User: A helical glycine, with no side chain to cover its backbone, lies among the aromatic and acidic residues of this site. The target is a VapC family toxin of a type II toxin-antitoxin system from TACK group archaea, and the binder is an antibody Fv, numbered sequentially along each chain.

Target: MRVTRLSGVNVIDKNIIIYGYLNIDRRKREICRDILMMGFNGEYTPVIINHVMYEVLYELRYTYKLDEDTLETILGGIIFSEKWMKIDYRVSTIEKAREIQGMYGVSTSTAIILATMDEYNLKKIITDRGEFLVYPGVEVINPFTEVE

Starting design: VH: QVQLPESGPRLVKPSETLSLTCSVSGESINNGRASWTWIRQHPGKGLEWIGNIKSSGRTKYSPSLKTRLTISIDTSKNQFYLRLNSATAADTAVYYCARRALLFDSRYFFFYIIDVWGQGTTVTVSS VL: DIVMTQSPLSLPVTPGEPASISCRSSQSLENIIGLVYLDWYLQKPGQSPQLLIYLVSNRASGVPDRFSGSGSGTYFTLKISRVEAEDVGVYYCMQGLDGRWTFGQGTKVEIK

Folding the sequences together gives this model.
């Protein structure tokens, strides 16, 4: 097991999904496939936030130009999995995101994810985005720096 | 346990609409991991995919039939339907409904297969 | 628009002997996430098609181990190590790339 400390509830950021399915980087694909497999097998509880799902869809459709059938394979595997917790932010969450963005200087995407995590009392995220490290109260697991 | 009996008229006159029903038993048609499918087999020829529908109502049609083809779904009746307008003798075939299922395997993650077929119903288009 | 070409189209066999059917696609059947959508079906006389092999080489549930599939790129093979009388019927390869399916012409396997 390449990442040996996964337990409990972990928010999954978009690049974990993208690297796990697309052969963009062989080493990162192996790592992210293991992380996703552990979640699908119930070894921890993966969480997908609707904003992250939107970013995954956008990138797969417009950056990587996946055909509709392959998109449905990837997204359907998450959407219809009973192992994944699915979380939706509200319109009002954007105000909290703006406060976080002003305080910590993170991107709008990171701010929305953090605001959503706060509203749902989610404490852990698996991500390669360093911006998450500046926010207190969230444990950041970067799988690419923790595997040697 | 999942069964997909087809039903509908066995004789259709040219220019009329060919209409078939697939009744799903053994599971709910409102299954996000399934794509409900029509396939036909012409006399003395091979198999031809017609189209499919998801429980959301999203369809995908064979380009050769798209202009005449409607596939629809009624989740409350656990049924999906085929309508092929302006029938000709070339539409004479055995019609199958089938389930294309999204499965999980540790080697492949998620992938689709066609894992259930109906028994087929013969439709003849003849004057 | 992917053309699937089977060879041979007719295959008379003697029980107990091996048989082989080939299938060629007009383009690679590997999608961007690395799945190779090539499946094999058997339609026994008077029956619906039944899945034999999925994703090139995986036997479907209940399929005897005398059936095997192989191949890559645009060339694929179904092999029967020892043909039995119950194996008669029409064998089809199918590509499922992009959710737009096309079938080979079929190979009719019958006892000599």
């Amino acid at each position: 097991m390449r990442v040996t400390r996964l337990s409990g509830v972990n928010v999954i950021d978009k690049n974990i999904i993208i690297y796990g399915y697309l052969n963009i980087d062989r080493r990162k694909r192996e790592i992210c496939r293991d992380i996703l497999m552990m979640g699908f097998n119930g070894e921890y509880t993966p969480v997908i936030i609707n904003h992250v799902m939107y970013e995954v869809l956008y990138e797969l459709r417009y950056t990587y130009k996946l055909d509709e059938d392959t998109l449905e394979t990837i997204l359907g595997g998450i959407i219809f999995s009973e192992k994944w917790m699915k979380i939706d932010y509200r319109v009002s969450t954007i105000e909290k995101a703006r406060e976080i963005q002003g305080m910590y200087g993170v991107s709008t995407s990171t701010a929305i994810i953090l605001a959503t995590m706060d509203e749902y009392n989610l404490k852990k995220i698996i991500t390669d985005r360093g911006e998450f490290l500046v926010y207190p109260g969230v444990e950041v697991i970067n799988p690419f720096t923790e595997v040697e | 346990q999942v069964q997909l009996p087809e039903s509908g008229p066995r004789l259709v006159k040219p220019s009329e609409t060919l209409s078939l029903t697939c009744s799903v038993s053994g599971e709910s048609i409102n299954n996000g991991r399934a794509s409900w499918t029509w396939i036909r087999q012409h006399p003395g020829k091979g198999l031809e995919w017609i189209g499919n529908i998801k429980s959301s109502g999203r369809t995908k049609y064979s380009p050769s039939l798209k202009t005449r083809l409607t596939i629809s779904i009624d989740t409350s009746k656990n049924q999906f339907y085929l309508r092929l307008n302006s029938a000709t003798a070339a539409d004479t075939a055995v019609y199958y409904c089938a389930r294309r299922a999204l499965l999980f395997d540790s080697r492949y993650f998620f992938f689709y297969i066609i894992d259930v077929w109906g028994q087929g119903t013969t439709v003849t288009v003849s004057s | 628009d992917i053309v699937m070409t089977q060879s041979p189209l007719s295959l008379p066999v003697t029980p107990g002997e091996p048989a082989s059917i080939s299938c060629r696609s007009s383009q690679s059947l590997e999608n961007i996430i690395g799945l190779v959508y090539l499946d094999w079906y058997l339609q026994k006389p008077g029956q619906s098609p039944q899945l034999l092999i999925y994703l090139v080489s995986n036997r479907a549930s209940g399929v005897p181990d005398r059936f095997s599939g192989s191949g890559s790129g645009t060339y694929f093979t179904l092999k029967i190590s020892r043909v039995e009388a119950e194996d008669v019927g029409v064998y089809y390869c199918m590509q499922g790339l992009d959710g737009r399916w096309t079938f080979g012409q079929g190979t009719k396997v019958e006892i000599k």

What kind of evidence is there?

Advisor: All structures and shifts in binding come from computation, not experiment.

User: What comes of heavy-chain Leu102 to Thr with light-chain Ile32 to Tyr and Gly99 to Asn? The leucine rests on target Thr73 and Gly76, the isoleucine on Leu22 and Leu66, and the glycine grazes Asp69.

Advisor: Together they are predicted to be neutral, so the starting design remains the current lead. The antibody shifts, gaining hydrogen bonds to target Asn23 and Asp69 while heavy-chain Phe104 leaves target Met37 and Phe40. Polar gains may offset lost packing.

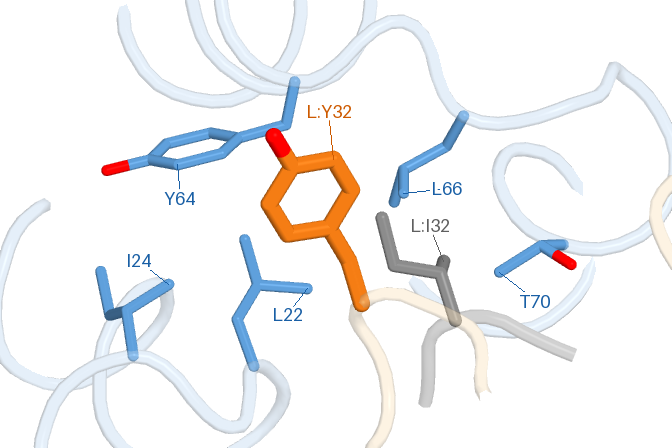
Light-chain Ile32 to Tyr, old side chain gray and new orange, with target Leu22, Tyr64 and Leu66 in blue. These views use one predicted model apiece and draw its polar contacts as dashes; some don't hold up in repeat predictions, and the text doesn't count them.

User: And light-chain Asp98 to Glu, in CDR-L3? The aspartate lies against target Asp67, a like charge.

Advisor: Predicted affinity rises, making this the current lead. The charges stay close, but the light-chain Gly99 backbone gains a hydrogen bond to target Asp69. Perhaps the longer side chain lets the loop settle.

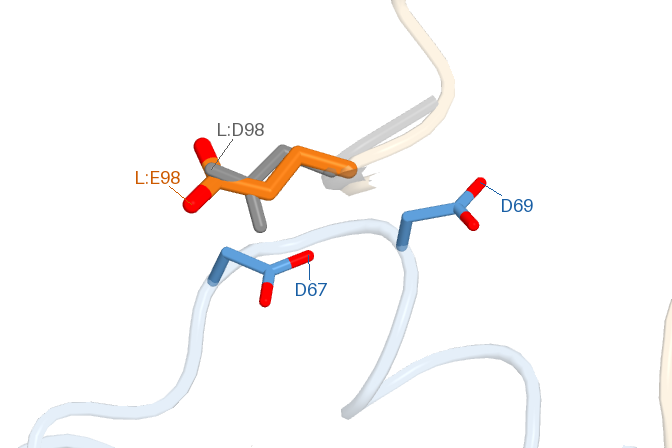
Light-chain Asp98 to Glu, with target Asp67 and Asp69.

User: Heavy-chain Phe110, in CDR-H3, covers target Phe40 and that helical glycine, Gly77. What if it becomes Trp?

Advisor: The modelled interface holds level, and the replacement is set aside. Tryptophan keeps both contacts and hydrogen-bonds to the Gly77 backbone, but packing lost at target Gly76 and Met37 may cancel that.

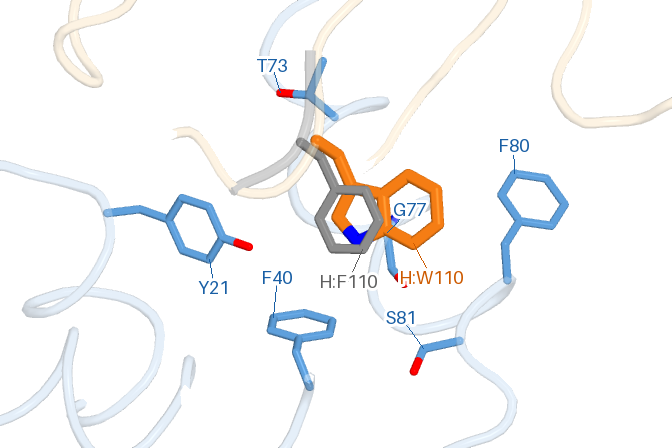
Heavy-chain Phe110 to Trp, with target Phe40 and Gly77.

User: What about heavy-chain Tyr112 to Phe? The tyrosine leans on target Thr73.

Advisor: Predicted affinity hardly moves, and tyrosine stays. The new ring meets target Asp69 and Glu72, suggesting the hydroxyl is dispensable.

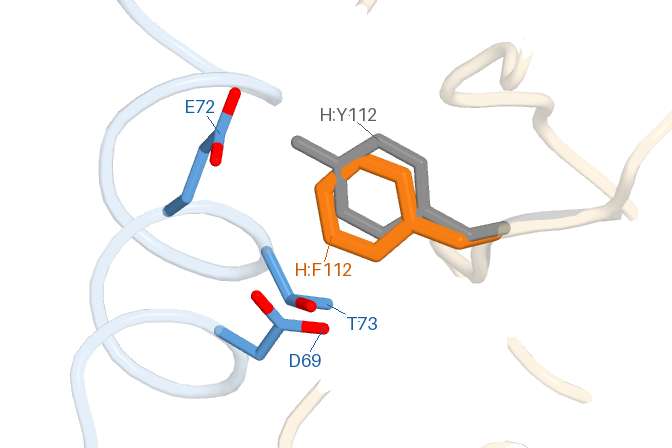
Heavy-chain Tyr112 to Phe, with target Asp69, Glu72 and Thr73.

User: Suppose heavy-chain Leu103 to Thr accompanies Phe110 to Trp. The leucine has no stable contact, while the phenylalanine touches target Phe40 and Gly77.

Advisor: The pair is predicted to be neutral and is not kept. Threonine finds no partner either, and tryptophan covers the same residues, which probably explains the tie.

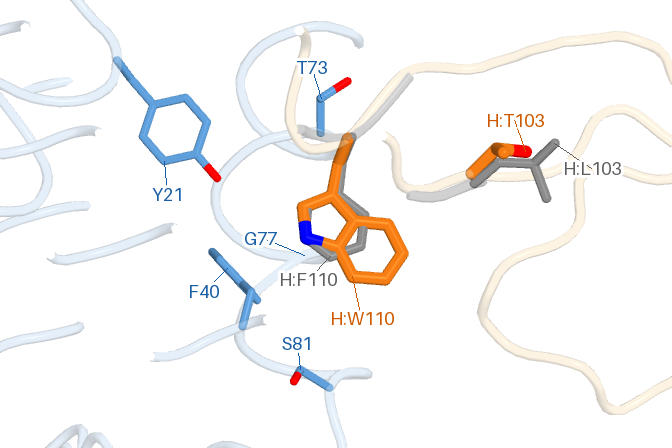
Heavy-chain Leu103 to Thr and Phe110 to Trp, with target Phe40 and Gly77.

User: How do heavy-chain Gly32 to Ile, Arg33 to Lys and Arg107 to Asn fare? The glycine brushes target Phe80, heavy-chain Arg33 lies against Phe80 and hydrogen-bonds to its backbone, and Arg107 skims the target's own Arg33.

Advisor: The modelled interface deteriorates, so all are dropped. Isoleucine and lysine both touch target Phe80 without that bond, and the asparagine makes a backbone hydrogen bond with target Arg33. Heavy-chain Leu102 comes off target Thr73 and Gly76, a plausible cost, though no single replacement can be blamed.

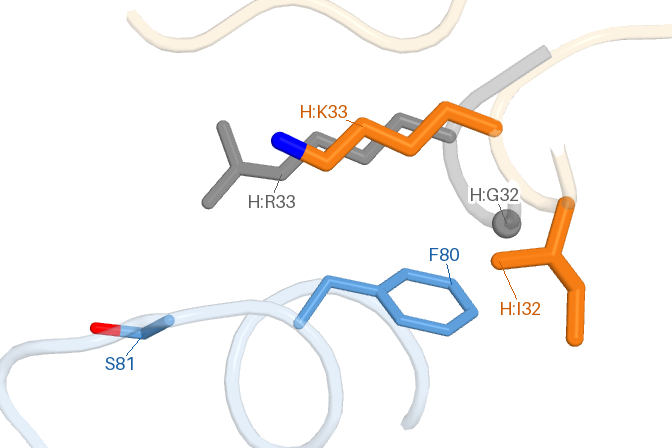
Heavy-chain Gly32 to Ile and Arg33 to Lys, with target Phe80 and Ser81.

User: Light-chain Asn31, in CDR-L1, only just reaches target Thr70. What does Ser do there?

Advisor: Predicted affinity falls, and asparagine stays. Serine grazes target Asn23, while light-chain Ile32 and Ile33 lose target Leu66 and Tyr21 respectively. The asparagine may position these hydrophobic neighbours.

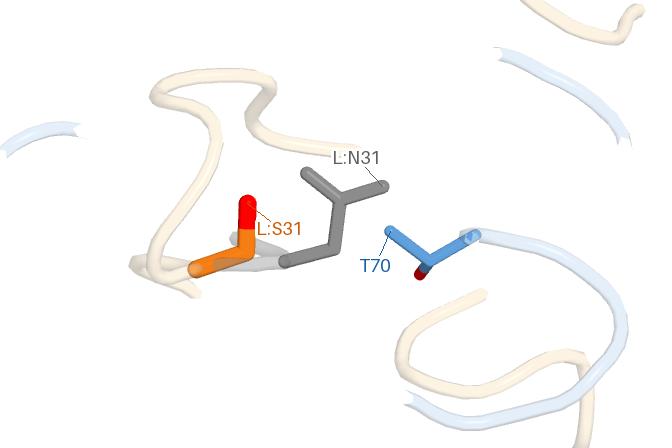
Light-chain Asn31 to Ser, with target Thr70.

User: What of heavy-chain Ala34 to Phe and Ser35 to Asp, with light-chain Leu29 to Val? None of the originals consistently touches the target.

Advisor: The combination is predicted to be beneficial and becomes the current lead. The new residues also lack stable target contacts. Light-chain Asn31 gains a hydrogen bond to target Thr70, and heavy-chain Arg33 loses its bond to target Phe80. That exchange does not explain the gain, which might come from loop shape.

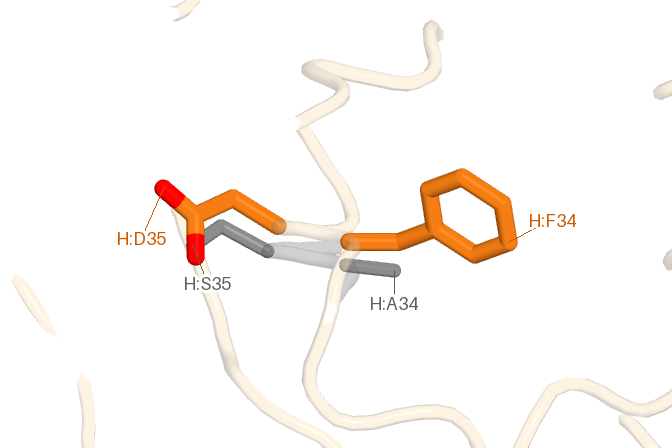
Heavy-chain Ala34 to Phe and Ser35 to Asp, with no target residue near enough to draw.

User: And heavy-chain Phe110 to Leu, removing the ring over target Phe40 and Gly77?

Advisor: That is predicted to be deleterious and is discarded. Leucine touches both residues, but packing elsewhere on target Met37 and Ile74 disappears. A broad aromatic face may seat the antibody better.

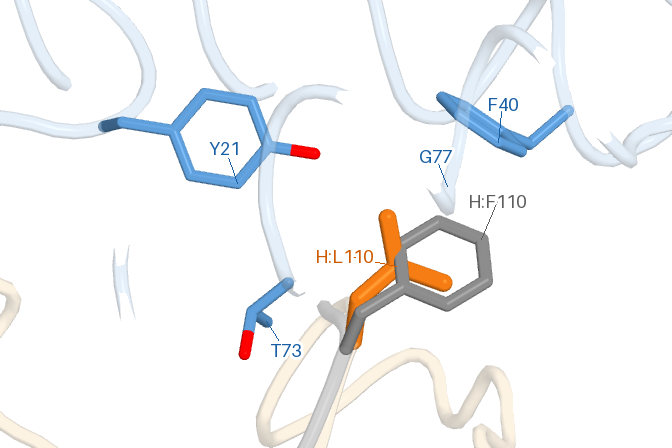
Heavy-chain Phe110 to Leu, with target Phe40 and Gly77.

User: What happens when heavy-chain Tyr112, on target Thr73, becomes Ile?

Advisor: Predicted affinity falls, so the current lead stands. Isoleucine contacts target Asp69, heavy-chain Leu102 loses target Thr73, and the salt bridges around target Glu72 rearrange. A branched side chain apparently supports this region less well than either ring.

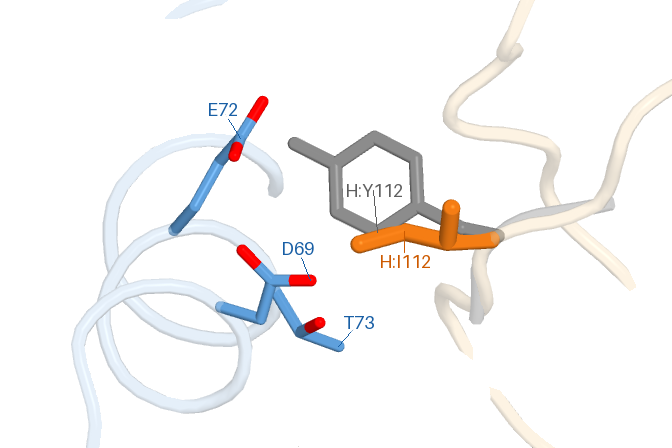
Heavy-chain Tyr112 to Ile, with target Asp69, Glu72 and Thr73.

User: Consider heavy-chain Lys54 to Asn with Phe109 to Arg. The CDR-H2 lysine forms a salt bridge with target Glu72, and the phenylalanine nestles among target Tyr21, Arg33, Leu36 and Met37.

Advisor: The modelled interface deteriorates sharply, and neither is kept. Asparagine has no lasting contact, and arginine merely brushes target Arg33. The lost salt bridge could matter, as could putting a positive charge by a largely hydrophobic patch that already holds one.

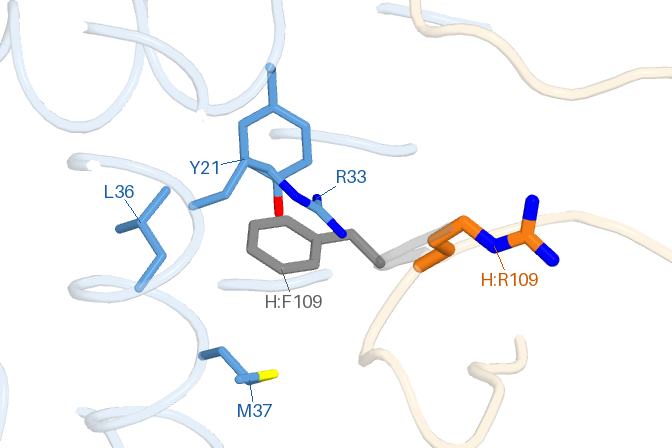
Heavy-chain Phe109 to Arg, with target Tyr21, Arg33, Leu36 and Met37.

User: How does heavy-chain Phe110 to Trp behave in the current lead, where the ring still meets target Phe40 and Gly77?

Advisor: Predicted affinity is about the same, and phenylalanine remains. Tryptophan adds target Ser81 and the Gly77 hydrogen bond, possibly offset by heavy-chain Arg107 losing its backbone bond with target Arg33.

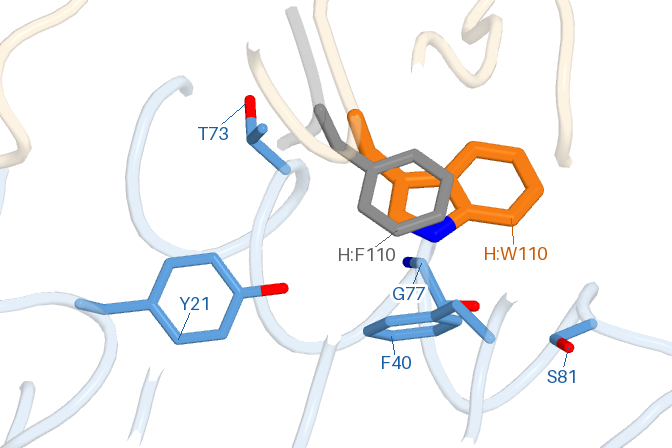
Heavy-chain Phe110 to Trp, with target Phe40, Gly77 and Ser81.

User: Light-chain Glu98 sits against target Asp67. What about Ala?

Advisor: It is predicted to be neutral, and glutamate carries forward. Alanine keeps the contact without the repulsion, so the earlier gain may owe more to removing aspartate than to adding length.

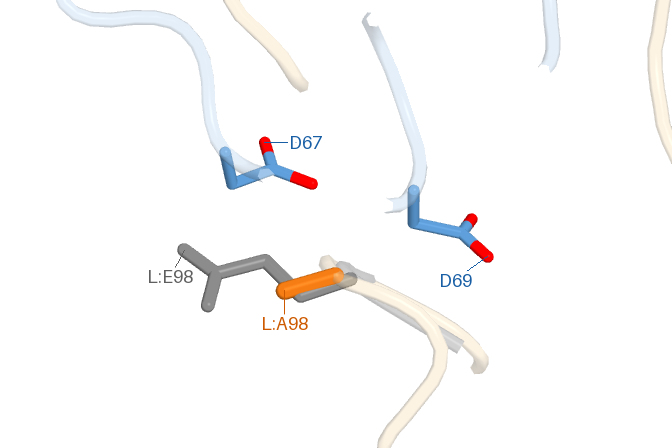
Light-chain Glu98 to Ala, with target Asp67 and Asp69.

User: And heavy-chain Tyr108 to Phe, where the tyrosine scarcely meets target Arg33?

Advisor: The modelled interface is essentially unchanged, leaving the current lead in place. Phenylalanine is equally peripheral, so the hydroxyl probably contributes little.

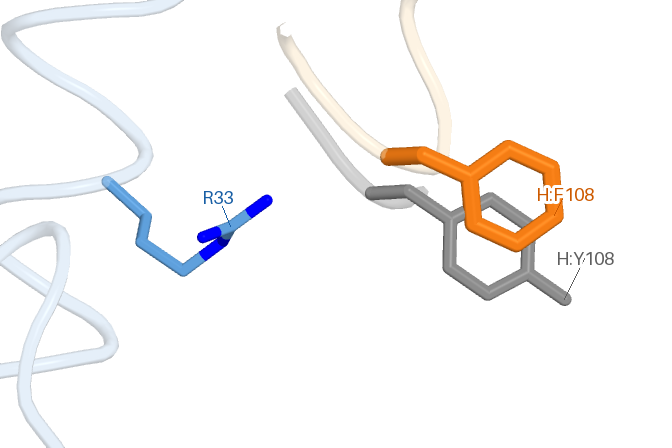
Heavy-chain Tyr108 to Phe, with target Arg33.

User: What follows from heavy-chain Phe109 to Gly with Phe110 to Trp? The first ring contacts target Tyr21, Arg33, Leu36 and Met37, the second Phe40 and Gly77.

Advisor: The modelled interface improves, and this design becomes the current lead. Glycine only grazes target Met37, but tryptophan spans Phe40, Gly77, Phe80 and Ser81 and hydrogen-bonds to the Gly77 backbone. Heavy-chain Ser106 adds a backbone hydrogen bond with target Asn41. Since tryptophan alone is neutral, glycine may free the loop to seat it, although glycine is never tested alone.

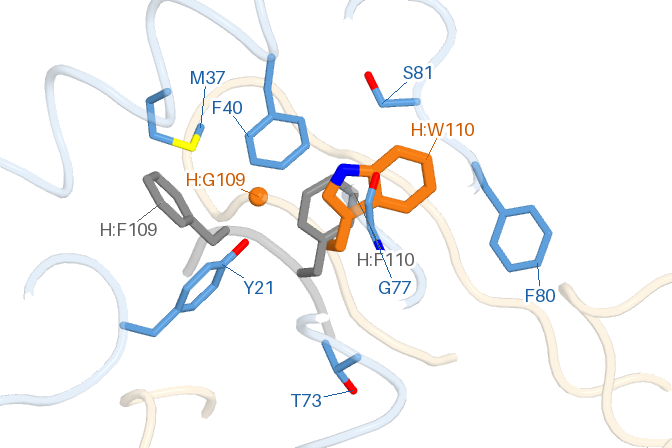
Heavy-chain Phe109 to Gly and Phe110 to Trp, with target Met37, Phe40, Gly77 and Phe80.

User: Heavy-chain Leu102 rests on target Thr73 and Gly76. What if it becomes Tyr?

Advisor: Predicted affinity falls steeply, and leucine stays. Tyrosine keeps target Thr73 but trades Gly76 for Phe80, and the loop's bond to target Asn41 vanishes. The ring is probably too bulky to lie so close to the helix.

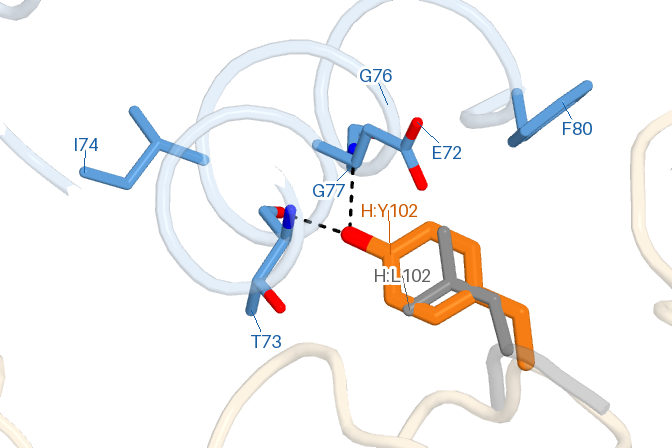
Heavy-chain Leu102 to Tyr, with target Thr73, Gly76 and Phe80.

User: Which design is best overall?

Advisor: The current lead, predicted to be far better than the start. It carries heavy-chain Ala34 to Phe, Ser35 to Asp, Phe109 to Gly and Phe110 to Trp, plus light-chain Leu29 to Val and Asp98 to Glu.

Final design: VH: QVQLPESGPRLVKPSETLSLTCSVSGESINNGRFDWTWIRQHPGKGLEWIGNIKSSGRTKYSPSLKTRLTISIDTSKNQFYLRLNSATAADTAVYYCARRALLFDSRYGWFYIIDVWGQGTTVTVSS VL: DIVMTQSPLSLPVTPGEPASISCRSSQSVENIIGLVYLDWYLQKPGQSPQLLIYLVSNRASGVPDRFSGSGSGTYFTLKISRVEAEDVGVYYCMQGLEGRWTFGQGTKVEIK

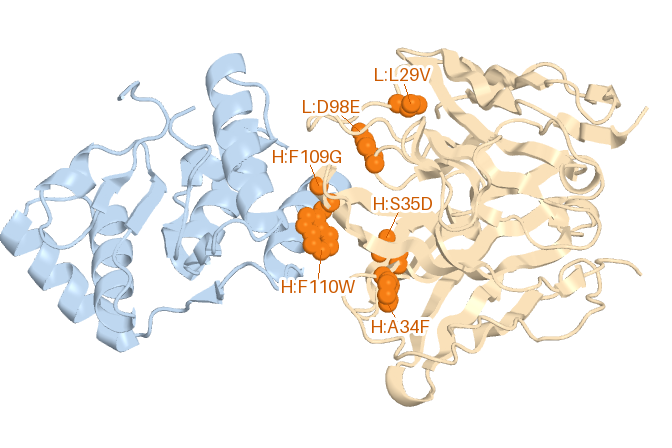
The final complex, target pale blue and binder pale orange, with side chains that differ from the start as orange spheres.

User: So what does this target want from a binder?

Advisor: The predictions favor close packing on the helix bearing target Gly76 and Gly77. In the heavy chain, that means leucine at 102, a ring at 112 and an aromatic at 110, best as tryptophan beside Gly109. Heavy-chain Phe104 covers target Met37 and Phe40, while heavy-chain Lys54, Arg58 and Arg100 supply positive charges for target Glu72 and Asp69.

In the light chain, they favor keeping Asn31 beside Ile32 and Ile33, which cover target Tyr21, Leu22, Leu66 and Ile74, and having glutamate or alanine rather than aspartate at light-chain 98.

They argue against serine at light-chain 31, leucine at heavy-chain 110, isoleucine at 112, and the combined heavy-chain replacements at 32, 33 and 107. The largest predicted losses come from heavy-chain Leu102 to Tyr and from pairing heavy-chain Lys54 to Asn with Phe109 to Arg.